# Substitutions in a helical minibinder against a Nocardioides winged helix-turn-helix protein

The starting design is a 75-residue minibinder that lays its first two helices against a mostly helical surface of the target, a winged helix-turn-helix domain-containing protein from unclassified Nocardioides. All structures and outcomes here come from computational prediction, with no experiment behind them.

Target sequence, possibly one domain of the protein: MLEVQDIRIDPATRRAWKGGDEVVLSRKEFDLVHALISRAGDIVTRDELMRDVWHTTFWTSSKTIDVHLGWVRRKLGDDSRRPHLITTIRGQGLRFEKEAPATKV

Starting design: SEEAEAIRLAKLFREWVREVRKSGKVSKDLLEEFEDPRRRLKKIFKKIKNKEGERILKEIEDIINELVRRYKASQ

Here is the predicted structure of the unmutated complex.
Amino acid sequence: MLEVQDIRIDPATRRAWKGGDEVVLSRKEFDLVHALISRAGDIVTRDELMRDVWHTTFWTSSKTIDVHLGWVRRKLGDDSRRPHLITTIRGQGLRFEKEAPATKV
Amino acid sequence: SEEAEAIRLAKLFREWVREVRKSGKVSKDLLEEFEDPRRRLKKIFKKIKNKEGERILKEIEDIINELVRRYKASQ
């Protein structure tokens, strides 16, 4: 069982929750969230995601990451323009945030 | 908006399949990976009846069908 912010996942059952409500994730969506949340606070590179989620070190396109991230954000209520859960770090990768960004106090 | 976000996701998917086509390489696992995004977008654009989204999805499906044909020819 892994929990960061209000997102909880169970790798044994492949189930996920947002704020106590179960969220149905596809296989790749779950694997993407799992790879990120298990390394919360760290940047996970696009190469690492392709290797760990898509199980390949050779690929024709990494845009599969962006497609699946879009659906993950929609399902978890993350705003793609101002995310509080998963941040895109341009030129590097993705980071699951340990705490929501302090944008306004 | 929900409609604008669905269009954005469709455009990302179109870019993805175009890149796969340009590469000249396709696998069964990759073709299977296209199915969930395709089904979801089809359901969304059927519900909201957005002509731009339907057009983009049609292009995606045409490219996927081409890739399926290439994959089968290579077996």
């Amino acid at each position: 069982m892994l929990e960061v912010q209000d997102i909880r996942i169970d790798p044994a059952t492949r189930r996920a929750w947002k704020g106590g409500d179960e969220v149905v994730l596809s296989r790749k969506e779950f694997d993407l969230v799992h790879a990120l949340i298990s390394r919360a606070g760290d940047i996970v590179t696009r190469d690492e995601l392709m290797r760990d989620v898509w199980h390949t070190t050779f690929w024709t396109s990494s845009k599969t990451i962006d497609v699946h991230l879009g659906w993950v954000r929609r399902k978890l209520g993350d705003d793609s323009r101002r995310p509080h859960l998963i941040t895109t770090i341009r030129g590097q990768g993705l980071r699951f945030e340990k705490e929501a960004p302090a944008t306004k106090v | 908006s929900e409609e604008a976000e669905a269009i954005r996701l469709a455009k990302l998917f179109r870019e993805w399949v175009r890149e796969v086509r340009k590469s000249g390489k396709v696998s069964k696992d990759l073709l299977e990976e296209f199915e969930d995004p395709r089904r979801r977008l089809k359901k969304i654009f059927k519900k909201i009846k957005n002509k731009e989204g339907e057009r983009i999805l049609k292009e995606i499906e045409d490219i996927i069908n081409e890739l399926v044909r290439r994959y089968k020819a290579s077996q």

Binder helix 1 runs from target Arg74, past Trp71, Gly70 and Val67, to Lys63 and the loop carrying Ser61 and Thr60. Helix 2 comes back alongside it, meeting target Trp54 and His68, then Glu29 and Trp71. Each design below makes one substitution in the template, meaning the best design so far, and is compared with it.

## 1. Trp16Leu

Binder Trp16, in helix 1, rests against target Lys63, Thr64 and Val67. With leucine in its place, the design ranks far lower, and the template stays as it is.

The binder can no longer be placed confidently, so there are no new contacts to interpret. Leucine is hydrophobic but much smaller than tryptophan, and it probably cannot cover the stretch of target helix that the broad indole ring spans.

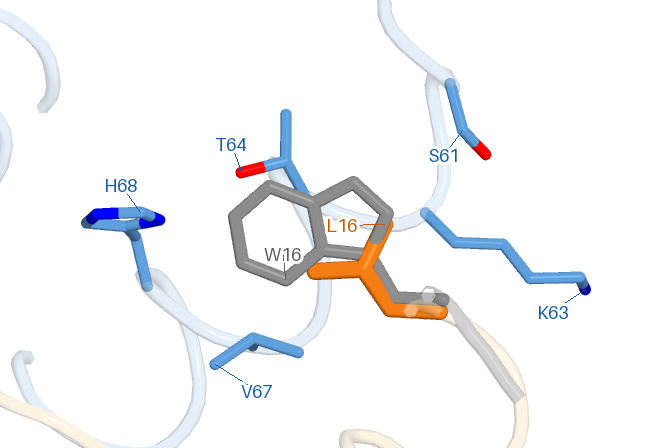
Trp16Leu with target Lys63, Thr64 and Val67, showing the old side chain in gray, the new one in orange and target residues in blue. The close-ups each come from a single predicted structure, whose polar contacts are dashed; the text follows the consensus of the predictions, so the two can differ.

## 2. Ile44Phe

In helix 2, binder Ile44 leans on target Trp71. Replacing it with phenylalanine is predicted to destabilize the complex severely, so isoleucine stays.

No reliable bound arrangement emerges. Aromatic rings can pair well with tryptophan, but only with enough room and a suitable angle. A plausible reading is that the larger, rigid phenyl ring does not fit here.

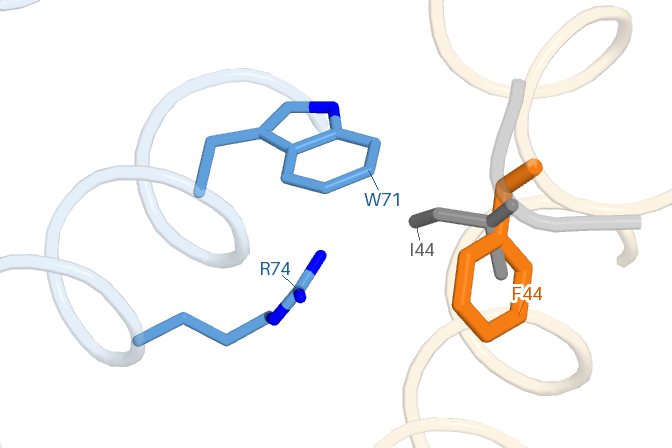
Ile44Phe beside target Trp71 and Arg74.

## 3. Val20Leu

Binder Val20, in helix 1, only grazes the target loop at Thr60. The leucine version is a poorer predicted binder and is not carried forward.

Its position on the target is too uncertain for contacts to explain the result. The longer side chain might crowd the loop or disturb the binder's own packing.

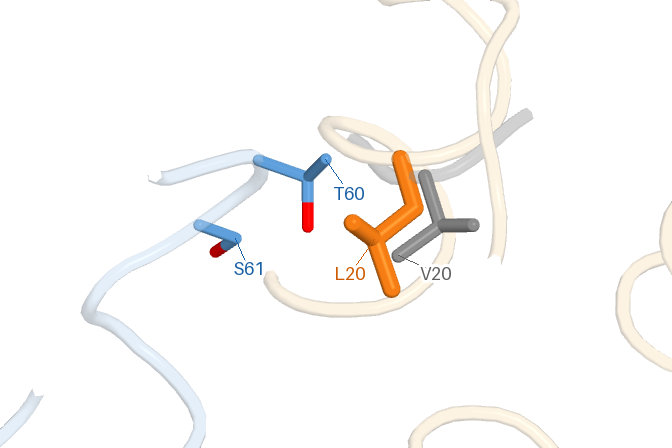
Val20Leu near target Thr60 and Ser61.

## 4. Arg40Gln

Binder Arg40, in helix 2, forms a salt bridge with target Glu29, lies against Trp71 and sits near the positively charged Lys75. When it becomes glutamine, computed binding goes up sharply, and this design becomes the template.

Gln40 keeps the Trp71 contact and hydrogen-bonds to both Glu29 and Lys75. Nearby, binder Asp36 gains contact with target Ser26. The likely explanation is that this patch carries both charges, so arginine attracts one partner while repelling the other. A neutral amide can donate a hydrogen bond to the carboxylate and accept one from the lysine.

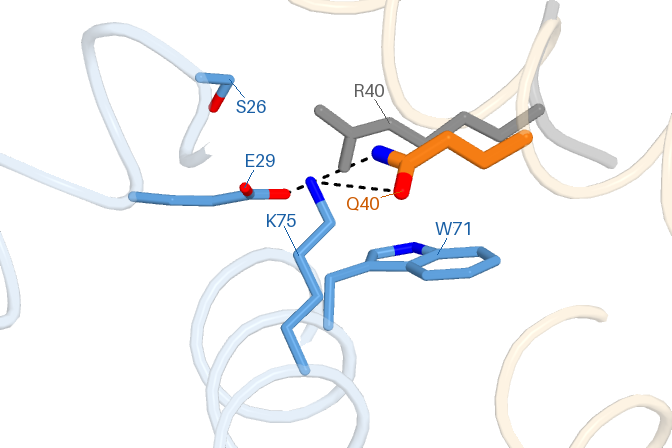
Arg40Gln among target Ser26, Glu29, Trp71 and Lys75.

## 5. Glu5Lys

Early in helix 1, binder Glu5 makes glancing contact with target Ser80. Reversing its charge with lysine leaves computed binding about the same, and the template keeps glutamate.

Lys5 finds no consistent partner. Elsewhere, binder Leu30 and Glu33 meet target Trp59, and Glu33 gains a salt bridge to target Lys28 while losing its hydrogen bond to Thr64. Binder Trp16 also loses a contact with target His68. These shifts may offset one another, and position 5 itself seems peripheral.

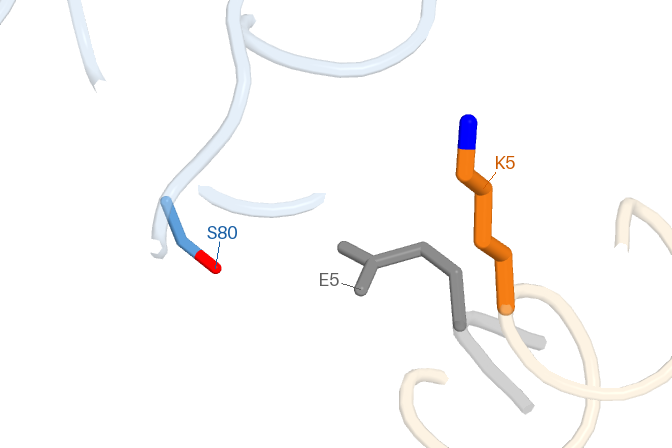
Glu5Lys near target Ser80.

## 6. Ile44Leu

Binder Ile44, still against target Trp71, is exchanged for its isomer leucine. The design ranks higher and becomes the template, now carrying Gln40 and Leu44.

Leu44 contacts target Arg74 as well as Trp71. Moving the branch one carbon away from the backbone probably lets the same hydrophobic volume fit against both residues. Leucine's greater preference for helices may also help.

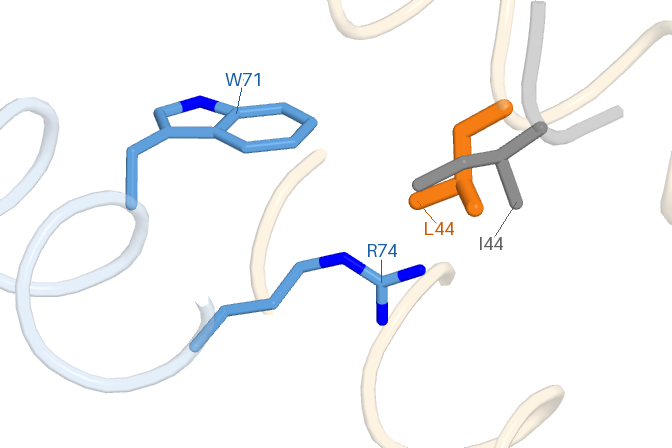
Ile44Leu with target Trp71 and Arg74.

## 7. Leu9Tyr

Binder Leu9, in helix 1, covers target Gly70 and Trp71. Tyrosine here makes a much poorer predicted binder, and the substitution is dropped.

Tyr9 stays against Gly70 and hydrogen-bonds to its backbone, while binder Leu12 picks up target Val67. However, position 9 loses its contact with Trp71. Because glycine lets another helix approach closely, a bulky ring may disrupt the fit at this spot, at a cost the new hydrogen bond does not repay.

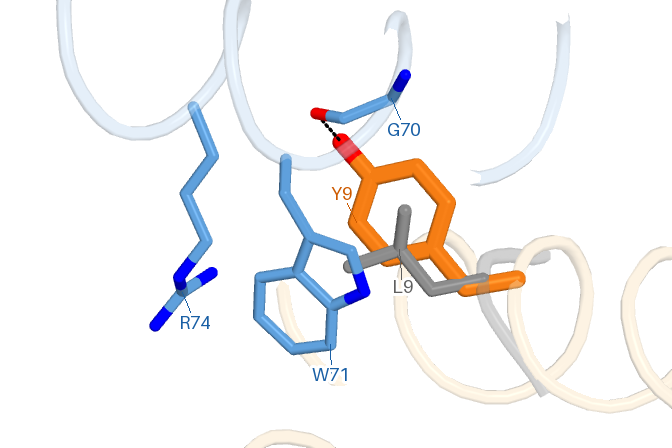
Leu9Tyr beside target Gly70, Trp71 and Arg74.

## 8. Phe13Met

Binder Phe13, in helix 1, just brushes target Val67. With methionine there, the design ranks about level with the template, which is retained.

Met13 touches Val67 just as lightly. Its flexible, nonpolar chain can probably occupy much of the space the ring fills without changing the interface.

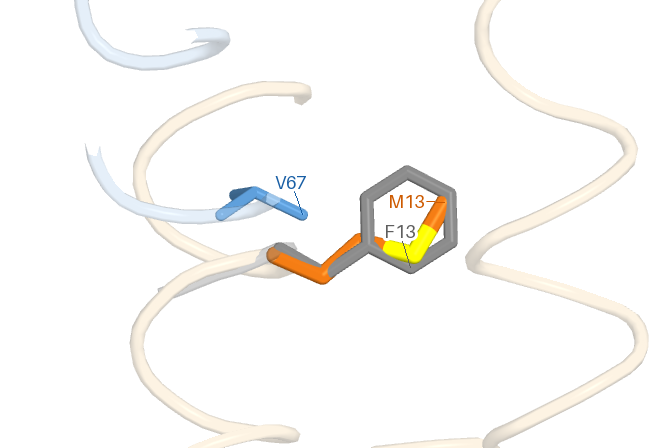
Phe13Met near target Val67.

## 9. Leu44Gln

Binder Leu44 sits against target Trp71 and Arg74. Changing it to glutamine sends computed binding down steeply, so leucine remains.

Gln44 makes only faint contact with either residue. Hydrogen bonds also disappear between binder Arg8 and target Ser80, and between binder Gln40 and target Lys75. A polar amide is costly to remove from water without good partners, and it probably replaces leucine's hydrophobic packing poorly. Together with the phenylalanine result, this suggests that both shape and polarity matter here.

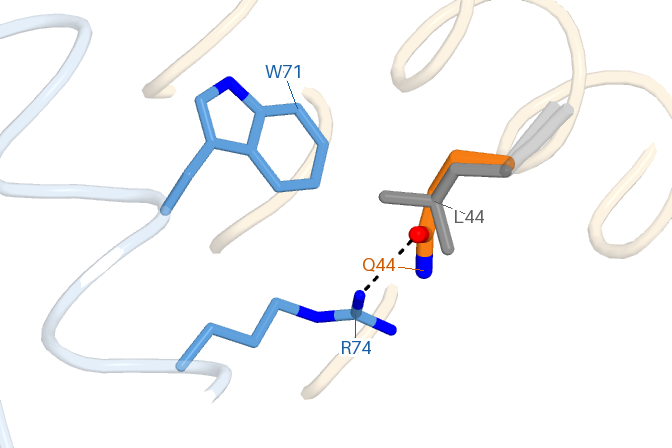
Leu44Gln next to target Trp71 and Arg74.

## 10. Gln40Asn

Binder Gln40 hydrogen-bonds to target Glu29 and Lys75 and touches Trp71. Shortening it to asparagine has little predicted effect on the complex, and Gln40 stays in the template.

Asn40 preserves all of those interactions, which supports the idea that the neutral amide matters more than its exact reach. Farther away, binder Ser23 and Lys25 switch from target Thr60 to Trp59, binder Asp29 meets target Phe58, and binder Arg8 loses its hydrogen bond to target Ser80.

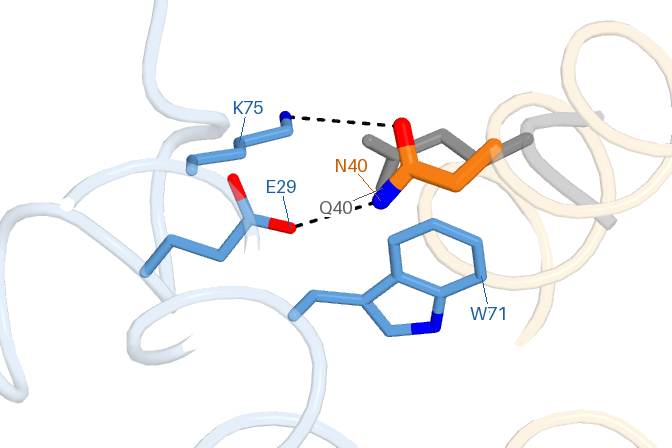
Gln40Asn among target Glu29, Trp71 and Lys75.

## 11. Asn65Glu

Binder Asn65 lies in helix 3 and has no lasting contact with the target. Substituting glutamate gives a comparable predicted binder, leaving the template unchanged.

Glu65 does not engage the target either, which probably explains why the added charge is tolerated. The hydrogen bond from binder Arg8 to target Ser80 again disappears without an evident penalty, so it appears dispensable.

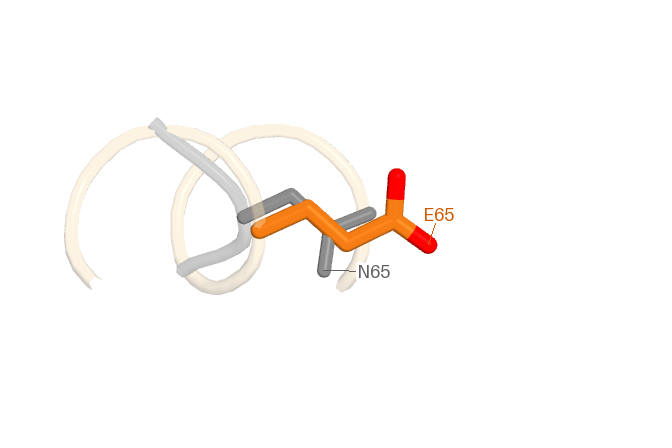
Asn65Glu on the binder, with no target residue close enough to be drawn.

## 12. Phe13Ile

Binder Phe13, with its light touch on target Val67, now becomes isoleucine. This design ranks lower and is set aside.

Ile13 makes fuller contact with target Val67 and also reaches Trp71, so the contacts alone do not explain the decline. Isoleucine branches next to the backbone, unlike phenylalanine or the tolerated methionine, and that shape may fit less well between the binder's own helices.

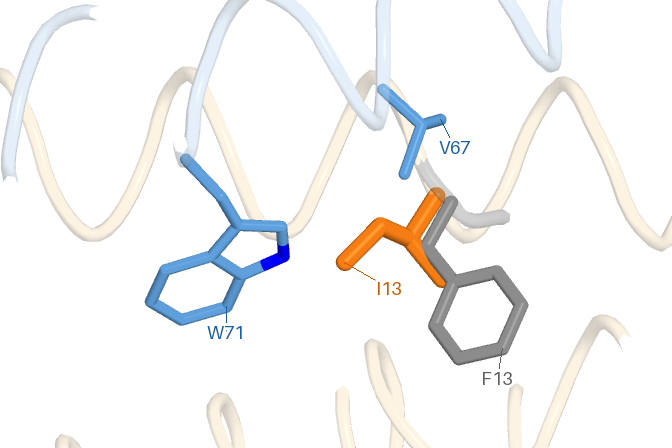
Phe13Ile beside target Val67 and Trp71.

## 13. Glu33Asp

In the current template, binder Glu33 of helix 2 lies against target Lys28 and hydrogen-bonds to Trp54. Shortening it to aspartate is predicted to stabilize the complex, and Asp33 joins Gln40 and Leu44 in the template.

Asp33 leaves Lys28, settles against Trp54 and hydrogen-bonds to target Trp54, Thr64 and His68. Binder Pro37 gains contact with His68 as binder Trp16 loses it. Since the charge is unchanged, geometry is the likely cause: the shorter, less flexible side chain seems to hold its carboxylate where these polar groups converge.

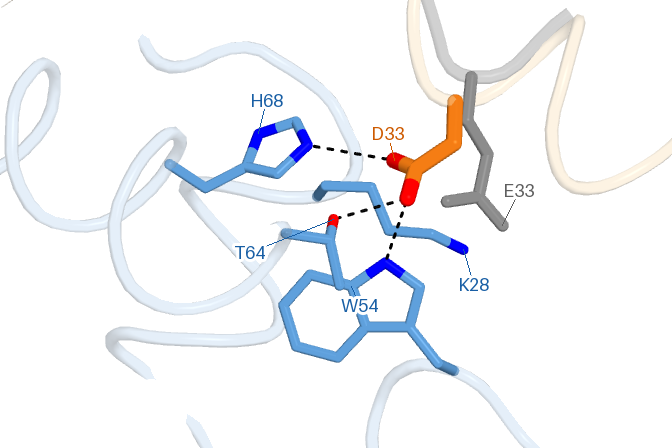
Glu33Asp among target Lys28, Trp54, Thr64 and His68.

## 14. Glu5Asp

Binder Glu5, which skims target Ser80, is shortened to aspartate. Computed binding is essentially unchanged, and the substitution is not kept.

Asp5 makes a marginal contact with target Arg74 instead. With both lysine and aspartate tolerated, this position probably contributes little to the interface.

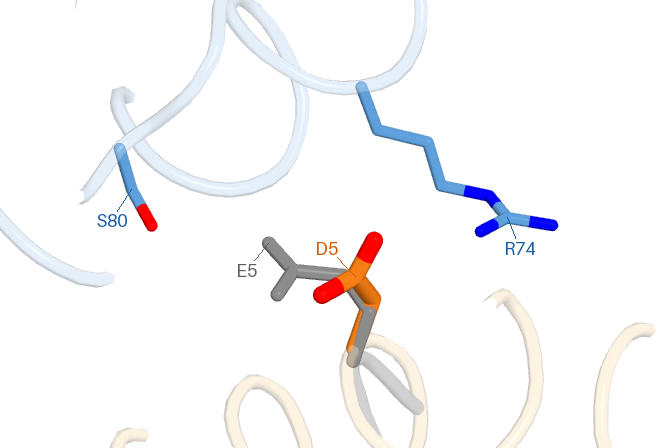
Glu5Asp near target Arg74 and Ser80.

## 15. Asp36Ser

Binder Asp36, in helix 2, rests on target Ser26. The serine design ranks about the same as the template, so aspartate stays.

Ser36 only brushes target Ser26 and Glu29. This suggests that neither the negative charge nor the closer Ser26 contact is essential, although removing an acid near Glu29 could offset some lost packing.

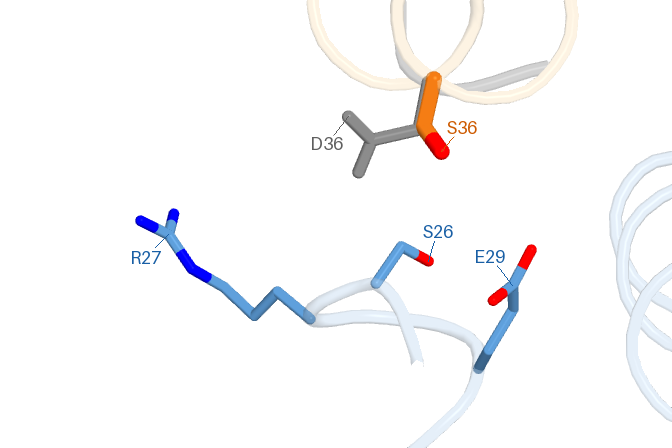
Asp36Ser alongside target Ser26, Arg27 and Glu29.

## 16. Leu9Ala

Binder Leu9, lying over target Gly70 and Trp71, is trimmed to alanine. The result is about as good a predicted binder as the template, which keeps leucine.

Ala9 has no persistent target contact, so leucine's packing appears optional in this template. That makes the tyrosine result more likely a matter of excess bulk than of losing Trp71, though tyrosine is tested only in a template without Asp33.

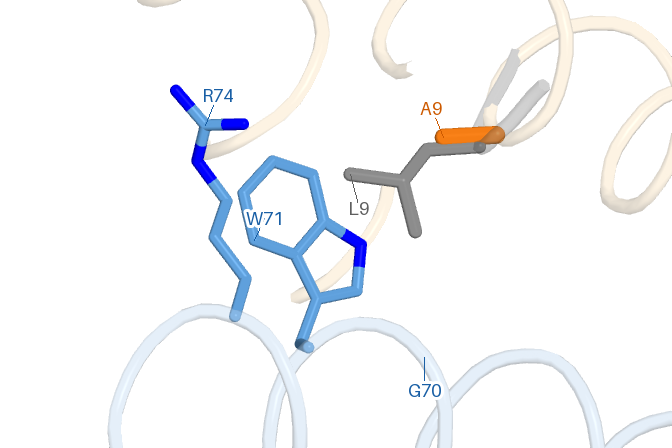
Leu9Ala with target Gly70, Trp71 and Arg74.

## The final design and what this target wants

The best design overall is design 13, which combines Arg40Gln, Ile44Leu and Glu33Asp, all in helix 2. It ranks far higher than the starting design, and its interface is predicted with confidence.

Final sequence: SEEAEAIRLAKLFREWVREVRKSGKVSKDLLEDFEDPRRQLKKLFKKIKNKEGERILKEIEDIINELVRRYKASQ

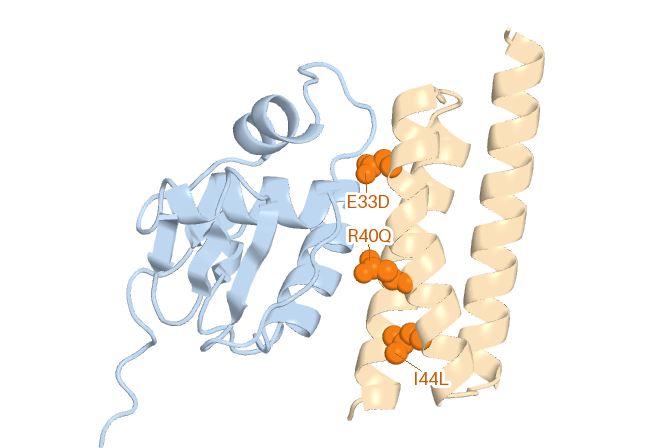
The whole final complex, with the target in pale blue, the binder in pale orange and the side chains that differ from the start as orange spheres.

On binder helix 2, the predictions favor a short acid at position 33, within reach of target Trp54, Thr64 and His68. At position 40 they favor a neutral amide, glutamine or asparagine, that can bridge target Glu29 and Lys75. At position 44 they prefer leucine, a medium-sized aliphatic side chain against target Trp71 and Arg74.

On helix 1, they favor keeping the broad ring of Trp16 over target Lys63, Thr64 and Val67. Binder position 9 accepts leucine or alanine, and position 13 accepts phenylalanine or methionine. Positions 5, 36 and 65 tolerate the substitutions tried. Other binder residues at the interface, including Glu19, Pro37 and Leu41, remain untested.

The predictions argue against arginine at binder position 40 beside target Lys75, a bulky ring or polar amide at 44, tyrosine at 9, isoleucine at 13, and leucine at 16 or 20. Added contacts alone do not ensure better computed binding, which seems to depend on matching each side chain's size and polarity to the patch it faces.